Side-chain recognition at a nanobody interface

The target was 4-carboxymuconolactone decarboxylase.

Target sequence: MSTKPTAARDSFGAVAPKLAELSDEVLFGDVWERPQLSKRDRSLVTCAALIALGKPEQMNFHFPRAVENGVTREELIELVTHLAFYAGWPNAMSAVTKFKELFLAESESESE

Starting nanobody, numbered sequentially along the chain: QVQLVESGGGLVQAGGSLRLSCAASGRDYIIYRLGWFRQAPGKERDIVAAIRVLIGRTYYADSVKGRFTISRDNAKNTVYLQMNSLKPEDTAVYYCNAELSEPPFGFKSSSWGQGTQVTVSS

Predicted structure:
Amino acid sequence: MSTKPTAARDSFGAVAPKLAELSDEVLFGDVWERPQLSKRDRSLVTCAALIALGKPEQMNFHFPRAVENGVTREELIELVTHLAFYAGWPNAMSAVTKFKELFLAESESESE
Amino acid sequence: QVQLVESGGGLVQAGGSLRLSCAASGRDYIIYRLGWFRQAPGKERDIVAAIRVLIGRTYYADSVKGRFTISRDNAKNTVYLQMNSLKPEDTAVYYCNAELSEPPFGFKSSSWGQGTQVTVSS
């Protein structure tokens, strides 16, 4: 590993130093860098898990990261659509709401 | 680890132009908004201009509309503020600001540069 992330240490390292170390060093610094799955596929799997577990706050990070890793915005909506039938409609709706918050502008109305 | 480095400030005559740059480093974060604030002596720090990164929507304070232009270079992860028709009341320290989220939990936070002085003389 040539570069290790430090975002977890910066965020919660004072409260949970070992968990932050594992997040930076192992999860993002090792597992995410392993070639057996592409970063695109890892993002799809991660987003699917977050949808299924009803975790829209973590989608704040993982939906845009998936786009950076090559998942299209249309593909994210298709993932949500697919998972409505496997992970439940309310979880899919929460994901649609987060997608709108992250990627859609209501600039003509100036509403927030 | 997100570090914001401003450049481009300085002394300029009224009516002149300056271009500020802010380079954002750090690959662990998702950046939602990049922008510029300014603070004149004895005053509050006020927003000048911003870009919503994920959708490309821009915002300008009324006092700078038509004179200032914010833009972004995705390849360099850099935001620019082109300041034309500068006035003495534009004199301030200009700060770069980023709104971002941190892995793995998506907590939102804000990061600031150290600031760059802009002085407009008459």

All structures and effects described here were computationally predicted rather than measured.

The first mutant carried Glu99Leu, at a position in the binder's CDR3 loop with no steady target contact. Predicted binding held. Leucine made no steady contact either, which probably explains the tolerance, although binder Arg52 gained a salt bridge to target Glu110. The parent sequence was kept.

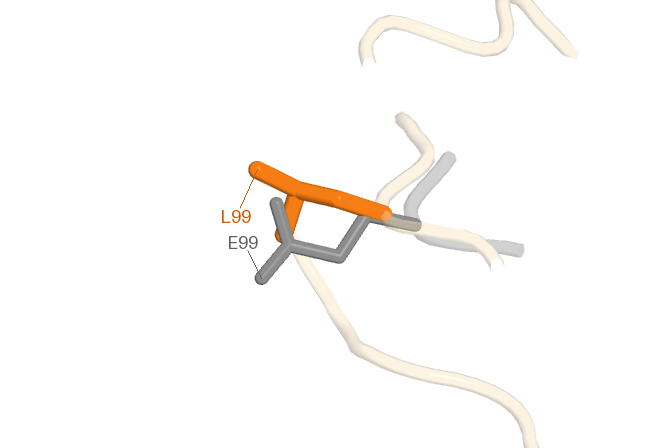
Glu99Leu is shown with the old side chain gray and the new one orange; target residues, blue in the close-ups, are too distant to appear. In every panel, a dashed line is a polar contact in that particular model; the text goes by what most predictions agree on, which may be fewer bonds.

Glu102Gln removed the charge from a CDR3 residue that packed against and hydrogen-bonded to target Ser11. In the modelled complex, this was an affinity-neutral change. Glutamine rested against target Ala7 instead, and binder Asp28 gained a salt bridge to target Arg65, perhaps offsetting the lost bond. The mutation was not retained.

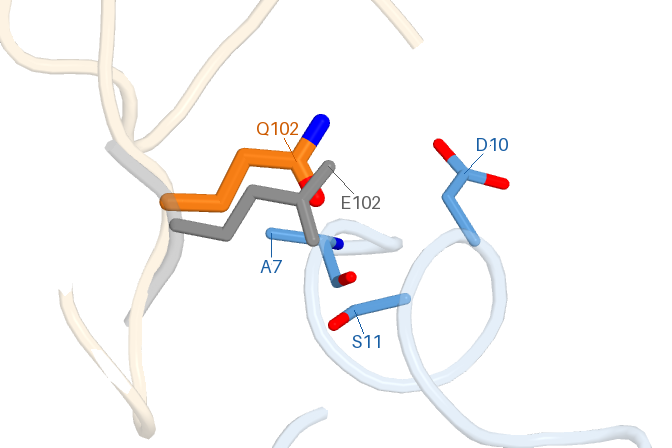
Glu102Gln is shown with target Ala7, Asp10 and Ser11.

Asp28Asn altered a CDR1 residue that lay against target Pro5 and hydrogen-bonded to the backbone of Thr6. Predicted binding resembled that of the parent sequence, which stayed in place. Asparagine met target Phe28 and Phe61 and hydrogen-bonded to Arg65, apparently trading one set of partners for a comparable one.

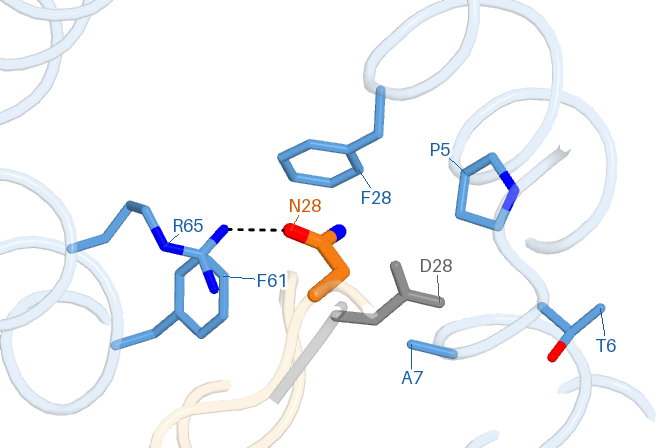
Asp28Asn is shown with target Pro5, Thr6, Phe28, Phe61 and Arg65.

The binder was next changed by Ile30Asp, where the CDR1 isoleucine packed against target Phe61, Pro64 and Arg65. Severe impairment of binding followed in the prediction, and the mutant could not be placed reliably. A carboxylate is costly to strip of water, and probably suited this largely nonpolar patch poorly despite the nearby arginine.

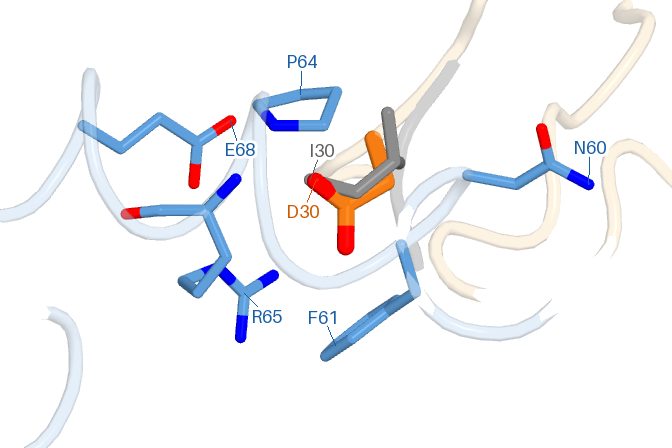
Ile30Asp is overlaid on the parent pose near target Phe61, Pro64 and Arg65.

Ile30Asn replaced the same isoleucine, while Lys108Asn removed a CDR3 lysine that formed a salt bridge with target Glu101. The prediction was that the pair greatly weakened binding. No dependable pose emerged. Losing either the hydrophobic packing or the charge pair could have been responsible.

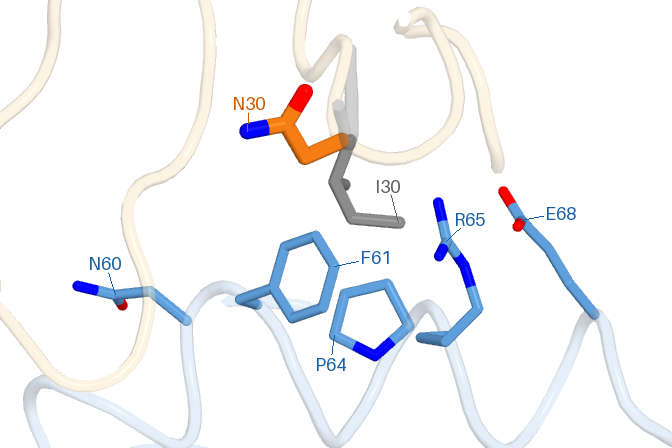
Ile30Asn is overlaid on the parent pose near target Phe61, Pro64 and Arg65.

Ile55Leu changed a CDR2 residue lying against target Phe103 and Ala105, and Gly106Arg changed a CDR3 residue whose backbone hydrogen-bonded to target Asn60. Modelled binding worsened sharply, and the binder's position became uncertain. Arginine may have crowded a close backbone approach, although the altered branching at position 55 could also have mattered.

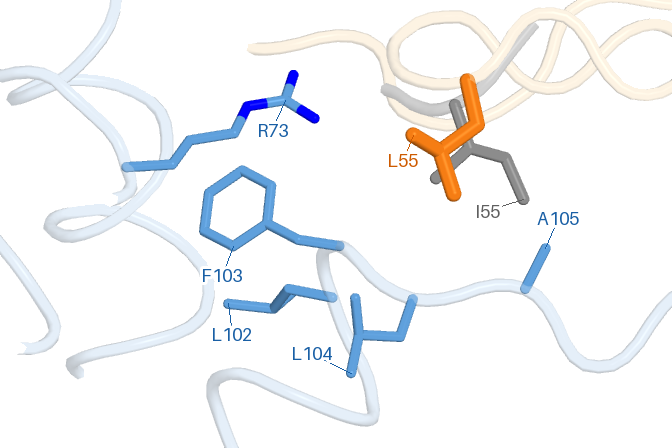
Ile55Leu is overlaid on the parent pose near target Leu102, Phe103 and Ala105.

Ile30Thr and Gly106Ser placed small hydroxyl-bearing side chains at the binder positions facing the target's Phe61 patch and Asn60, respectively. Together they were predicted to reduce affinity greatly, and no reliable complex was obtained. Threonine keeps isoleucine's branching but offers less nonpolar surface, while serine restricts a backbone more than glycine does; either may have been harmful.

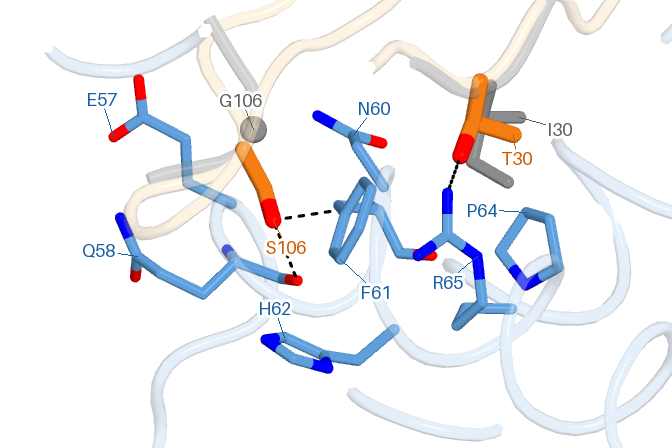
Ile30Thr and Gly106Ser are shown with target Gln58, Asn60, Phe61, Pro64 and Arg65.

Leu54Tyr enlarged a CDR2 residue that packed against target Pro64, Leu102 and Phe103 and bonded through its backbone to Arg73. Computed binding matched that of the parent sequence. Tyrosine gave up target Leu102 but reached Glu68 with packing and a hydrogen bond, keeping the other contacts. The exchange seemed even and was not carried forward.

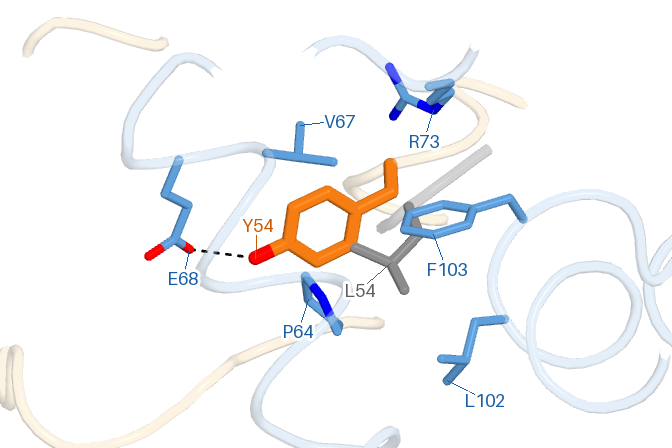
Leu54Tyr is shown with target Pro64, Glu68, Arg73, Leu102 and Phe103.

Arg27His replaced a CDR1 residue that touched target Thr3 and bonded to its backbone, and Pro103Tyr replaced a CDR3 residue lying against target Ala7, Phe28 and Phe61. No net effect on binding was predicted. Histidine hydrogen-bonded to target Asp10, which binder Gln1 released. Tyrosine kept both phenylalanine contacts and bonded to target Ser23. Gains and losses apparently balanced, and the parent sequence stood.

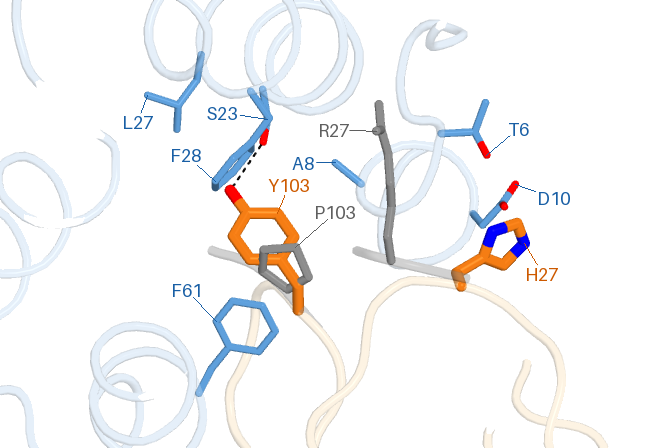
Pro103Tyr and Arg27His are shown with target Asp10, Ser23, Phe28 and Phe61.

Tyr29Phe deleted the hydroxyl of a CDR1 residue that packed against target Ala7 and hydrogen-bonded to Asp10. Binding was expected to be much weaker, and no trustworthy pose was found. Loss of the hydrogen bond is the simplest explanation, although without a reliable structure it remains tentative.

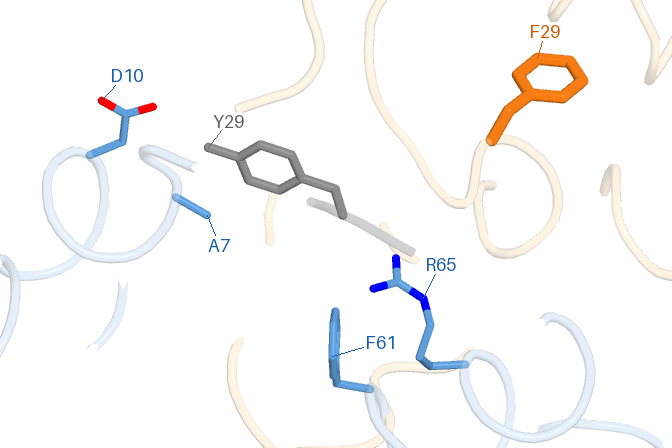
Tyr29Phe is overlaid on the parent pose near target Ala7 and Asp10.

Tyr32His was combined with Ser109Tyr. The CDR1 tyrosine had packed against target Asn60 and Leu102 and bonded to the Asn60 backbone, whereas the CDR3 serine had no steady partner. Predicted binding improved, and this mutant became the parent sequence. Histidine kept the Asn60 contacts but left Leu102, and binder Tyr109 made no steady contact. Binder Ser101 and Lys108 now packed against target Asn60, with Ser101 also bonding to its backbone. The smaller ring may have let CDR3 settle closer, but neither mutation was tested alone.

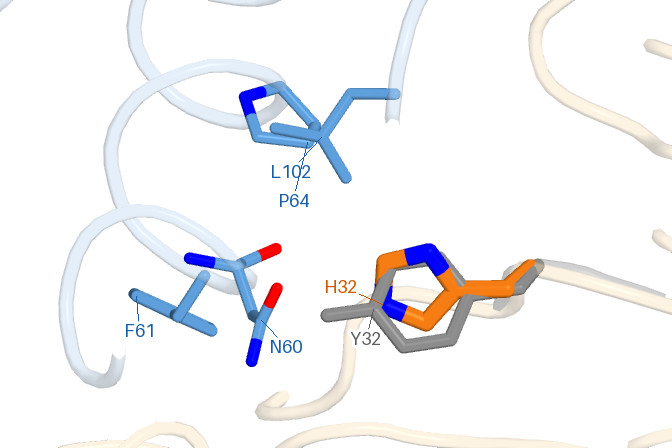
Tyr32His is shown with target Asn60, Phe61, Pro64 and Leu102.

Pro104Asn replaced a CDR3 proline resting against target Phe12. In the modelled complex, this was an affinity-enhancing change, and it joined the parent sequence. Asparagine kept the Phe12 contact and hydrogen-bonded to target Ser23 and, through its backbone, to Gln58. Unlike proline, it offers a polar side chain and a backbone NH, which plausibly suited this partly polar site. Elsewhere, binder Arg27 bonded to the target's Thr3 backbone, and binder Pro103 left target Ala7.

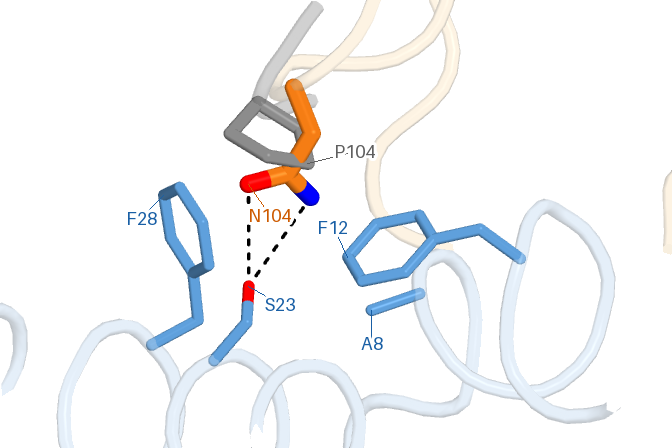
Pro104Asn is shown with target Ala8, Phe12, Ser23 and Phe28.

Arg57Gly removed a CDR2 side chain that only grazed target Ala105 and Ser107, while Phe105Leu replaced a CDR3 ring packed against target Ser11 and Phe12. Predicted binding was comparable to that of the parent sequence, which was kept. Glycine had no steady partner, and leucine lost the packing but made a backbone hydrogen bond to target Gln58. Neither original side chain appeared indispensable.

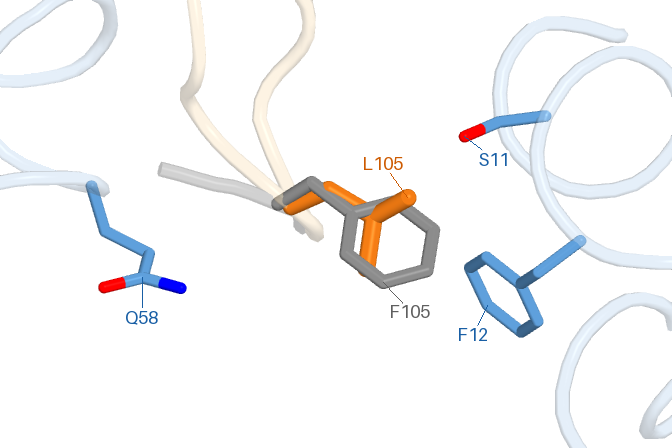
Phe105Leu is shown with target Ser11, Phe12 and Gln58.

The binder was then changed by Ile30Leu, at the target's Phe61, Pro64 and Arg65 patch, and by Asn104Leu, where asparagine touched target Phe12 and bonded to Ser23 and Gln58. A large impairment of binding was computed. Leu30 kept isoleucine's partners, whereas Leu104 packed against target Ala8, Phe12, Ser23 and Phe28 without the hydrogen bonds. Added packing may have been a poor substitute for polar pairing, though a subtler misfit at position 30 was not excluded.

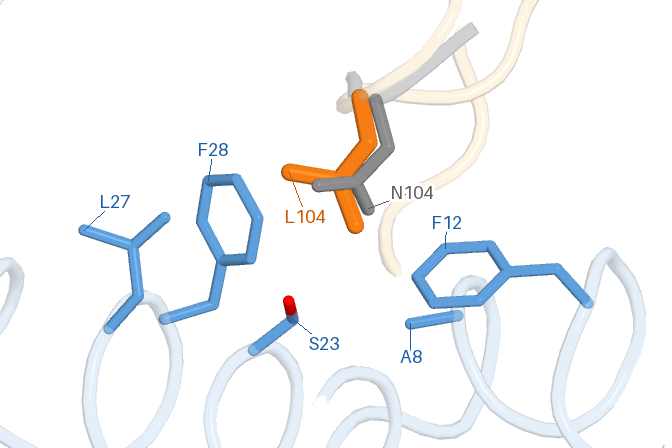
Asn104Leu is shown with target Ala8, Phe12, Ser23 and Phe28.

Asp28Trp replaced a binder aspartate that by now formed a salt bridge with target Arg65, and Pro103Phe replaced the proline against target Phe28 and Phe61. The pair was predicted to weaken binding greatly. Tryptophan lay against target Pro5 without the salt bridge, while phenylalanine additionally reached target Leu27, Trp32 and His62. Tyrosine at 103 and asparagine at 28 had been tolerated in earlier backgrounds, so the bulk of tryptophan was a plausible but unproven cause.

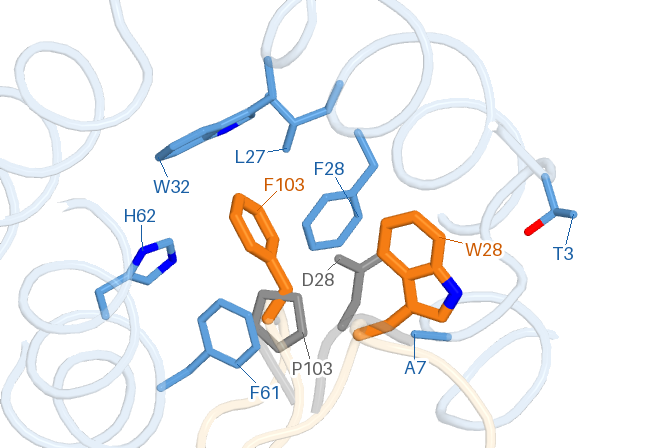
Pro103Phe and Asp28Trp are shown with target Leu27, Phe28, Trp32, Phe61 and His62.

Glu102Leu and Gly106Tyr altered the binder residues that packed against target Ser11 and bonded to Asn60, respectively. Modelled binding worsened greatly. Leucine still touched Ser11, but tyrosine lay against target Gln58 without the Asn60 bond, and binder Asn104 lost its contacts with target Phe12 and Gln58. A ring in place of glycine may have displaced the loop, although leucine could have contributed.

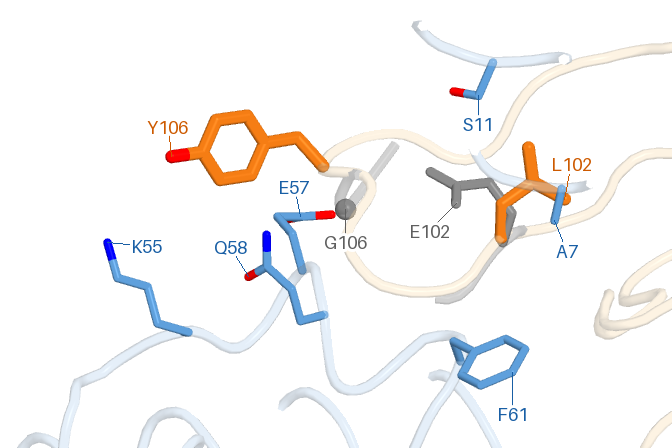
Gly106Tyr and Glu102Leu are shown with target Ser11, Glu57, Gln58 and Phe61.

Arg52Lys changed a CDR2 residue that hydrogen-bonded to the backbone of target Glu101, and Glu102Leu again replaced the binder glutamate beside target Ser11. This was predicted to be an affinity-reducing combination. Lysine formed a salt bridge with target Glu106 instead, leucine only brushed the target, and binder Asn104 lost its bond to target Gln58. Keeping the positive charge seemingly did not preserve arginine's bonding geometry, but its share of the loss was unresolved.

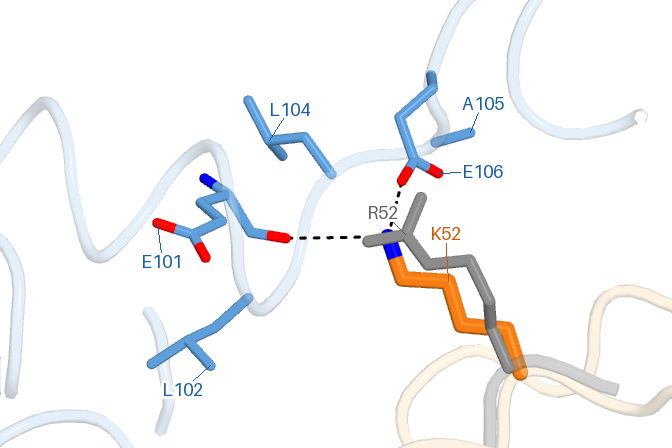
Arg52Lys is shown with target Glu101, Leu102 and Glu106.

Pro103Arg and Gly106Ala changed the binder residues facing target Phe28 and Phe61 and target Asn60, respectively. Computed binding trailed that of the parent sequence. Arginine kept the packing and gained a salt bridge to target Asp24, and alanine kept the Asn60 bond, but binder Asn104 again lost its bond to target Gln58. Either mutation may have disturbed the loop enough to outweigh the new charge pair.

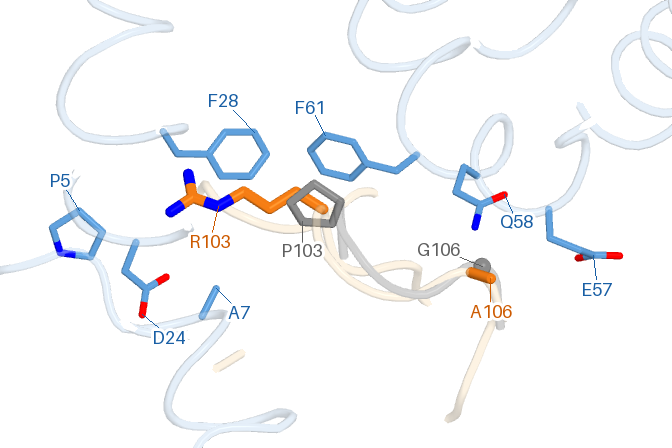
Pro103Arg and Gly106Ala are shown with target Asp24, Phe28, Gln58 and Phe61.

Arg52Trp replaced the binder arginine bonded to the target's Glu101 backbone, and Asn104His replaced the asparagine engaging target Phe12, Ser23 and Gln58. What followed in the prediction was weaker binding. Histidine preserved those interactions and added target Ala8, whereas tryptophan made no steady contact. This pointed toward the loss of Arg52, without isolating it.

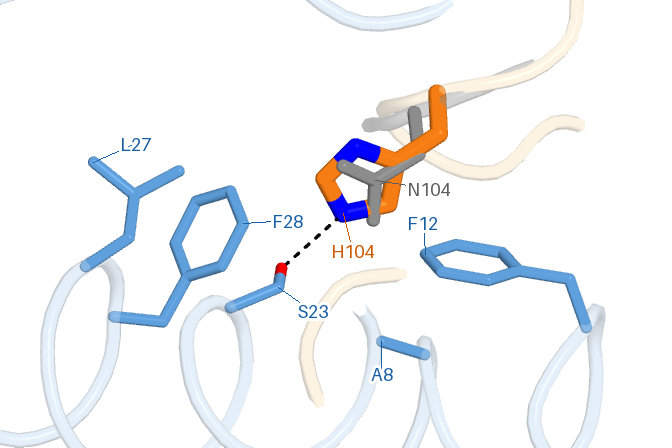
Asn104His is shown with target Ala8, Phe12, Ser23 and Phe28.

The best design overall carried Tyr32His, Pro104Asn and Ser109Tyr. Its interface was modelled with confidence, and its predicted binding was far better than that of the starting nanobody.

Final sequence: QVQLVESGGGLVQAGGSLRLSCAASGRDYIIHRLGWFRQAPGKERDIVAAIRVLIGRTYYADSVKGRFTISRDNAKNTVYLQMNSLKPEDTAVYYCNAELSEPNFGFKYSSWGQGTQVTVSS

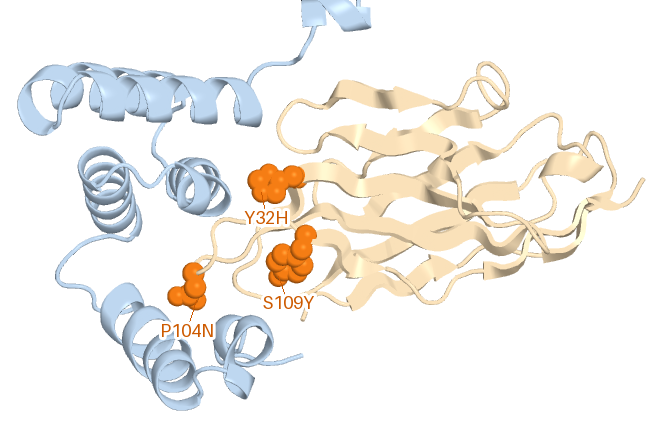
The final complex is shown with the target pale blue, the binder pale orange and the mutated side chains as orange spheres.

For this target, the predictions favored nonpolar packing supported by well-placed hydrogen bonds. In CDR1, they favored isoleucine at 30 against target Phe61, Pro64 and Arg65, and tyrosine at 29, although its bond to target Asp10 was absent from the final model. His32, introduced with Tyr109, joined binder Ser101, Gly106 and Lys108 around target Asn60. In CDR3, position 104 was best served by asparagine, bonding to target Ser23 and Gln58, beside Pro103 on target Phe28 and Phe61. Binder Leu54 and Ile55 covered the target's nonpolar surface from Pro64 to Ala105, while binder Arg52 and Lys108 engaged target Glu101.

The predictions argued against polar residues at binder position 30 and phenylalanine at 29. They also disfavored any side chain at 106, replacement of Arg52, tryptophan at 28 and leucine at 102 or 104, though these were seen only in double mutants. Broader packing or an extra salt bridge did not by itself improve predicted binding, and the favored design gained hydrogen bonds while keeping its main hydrophobic contacts.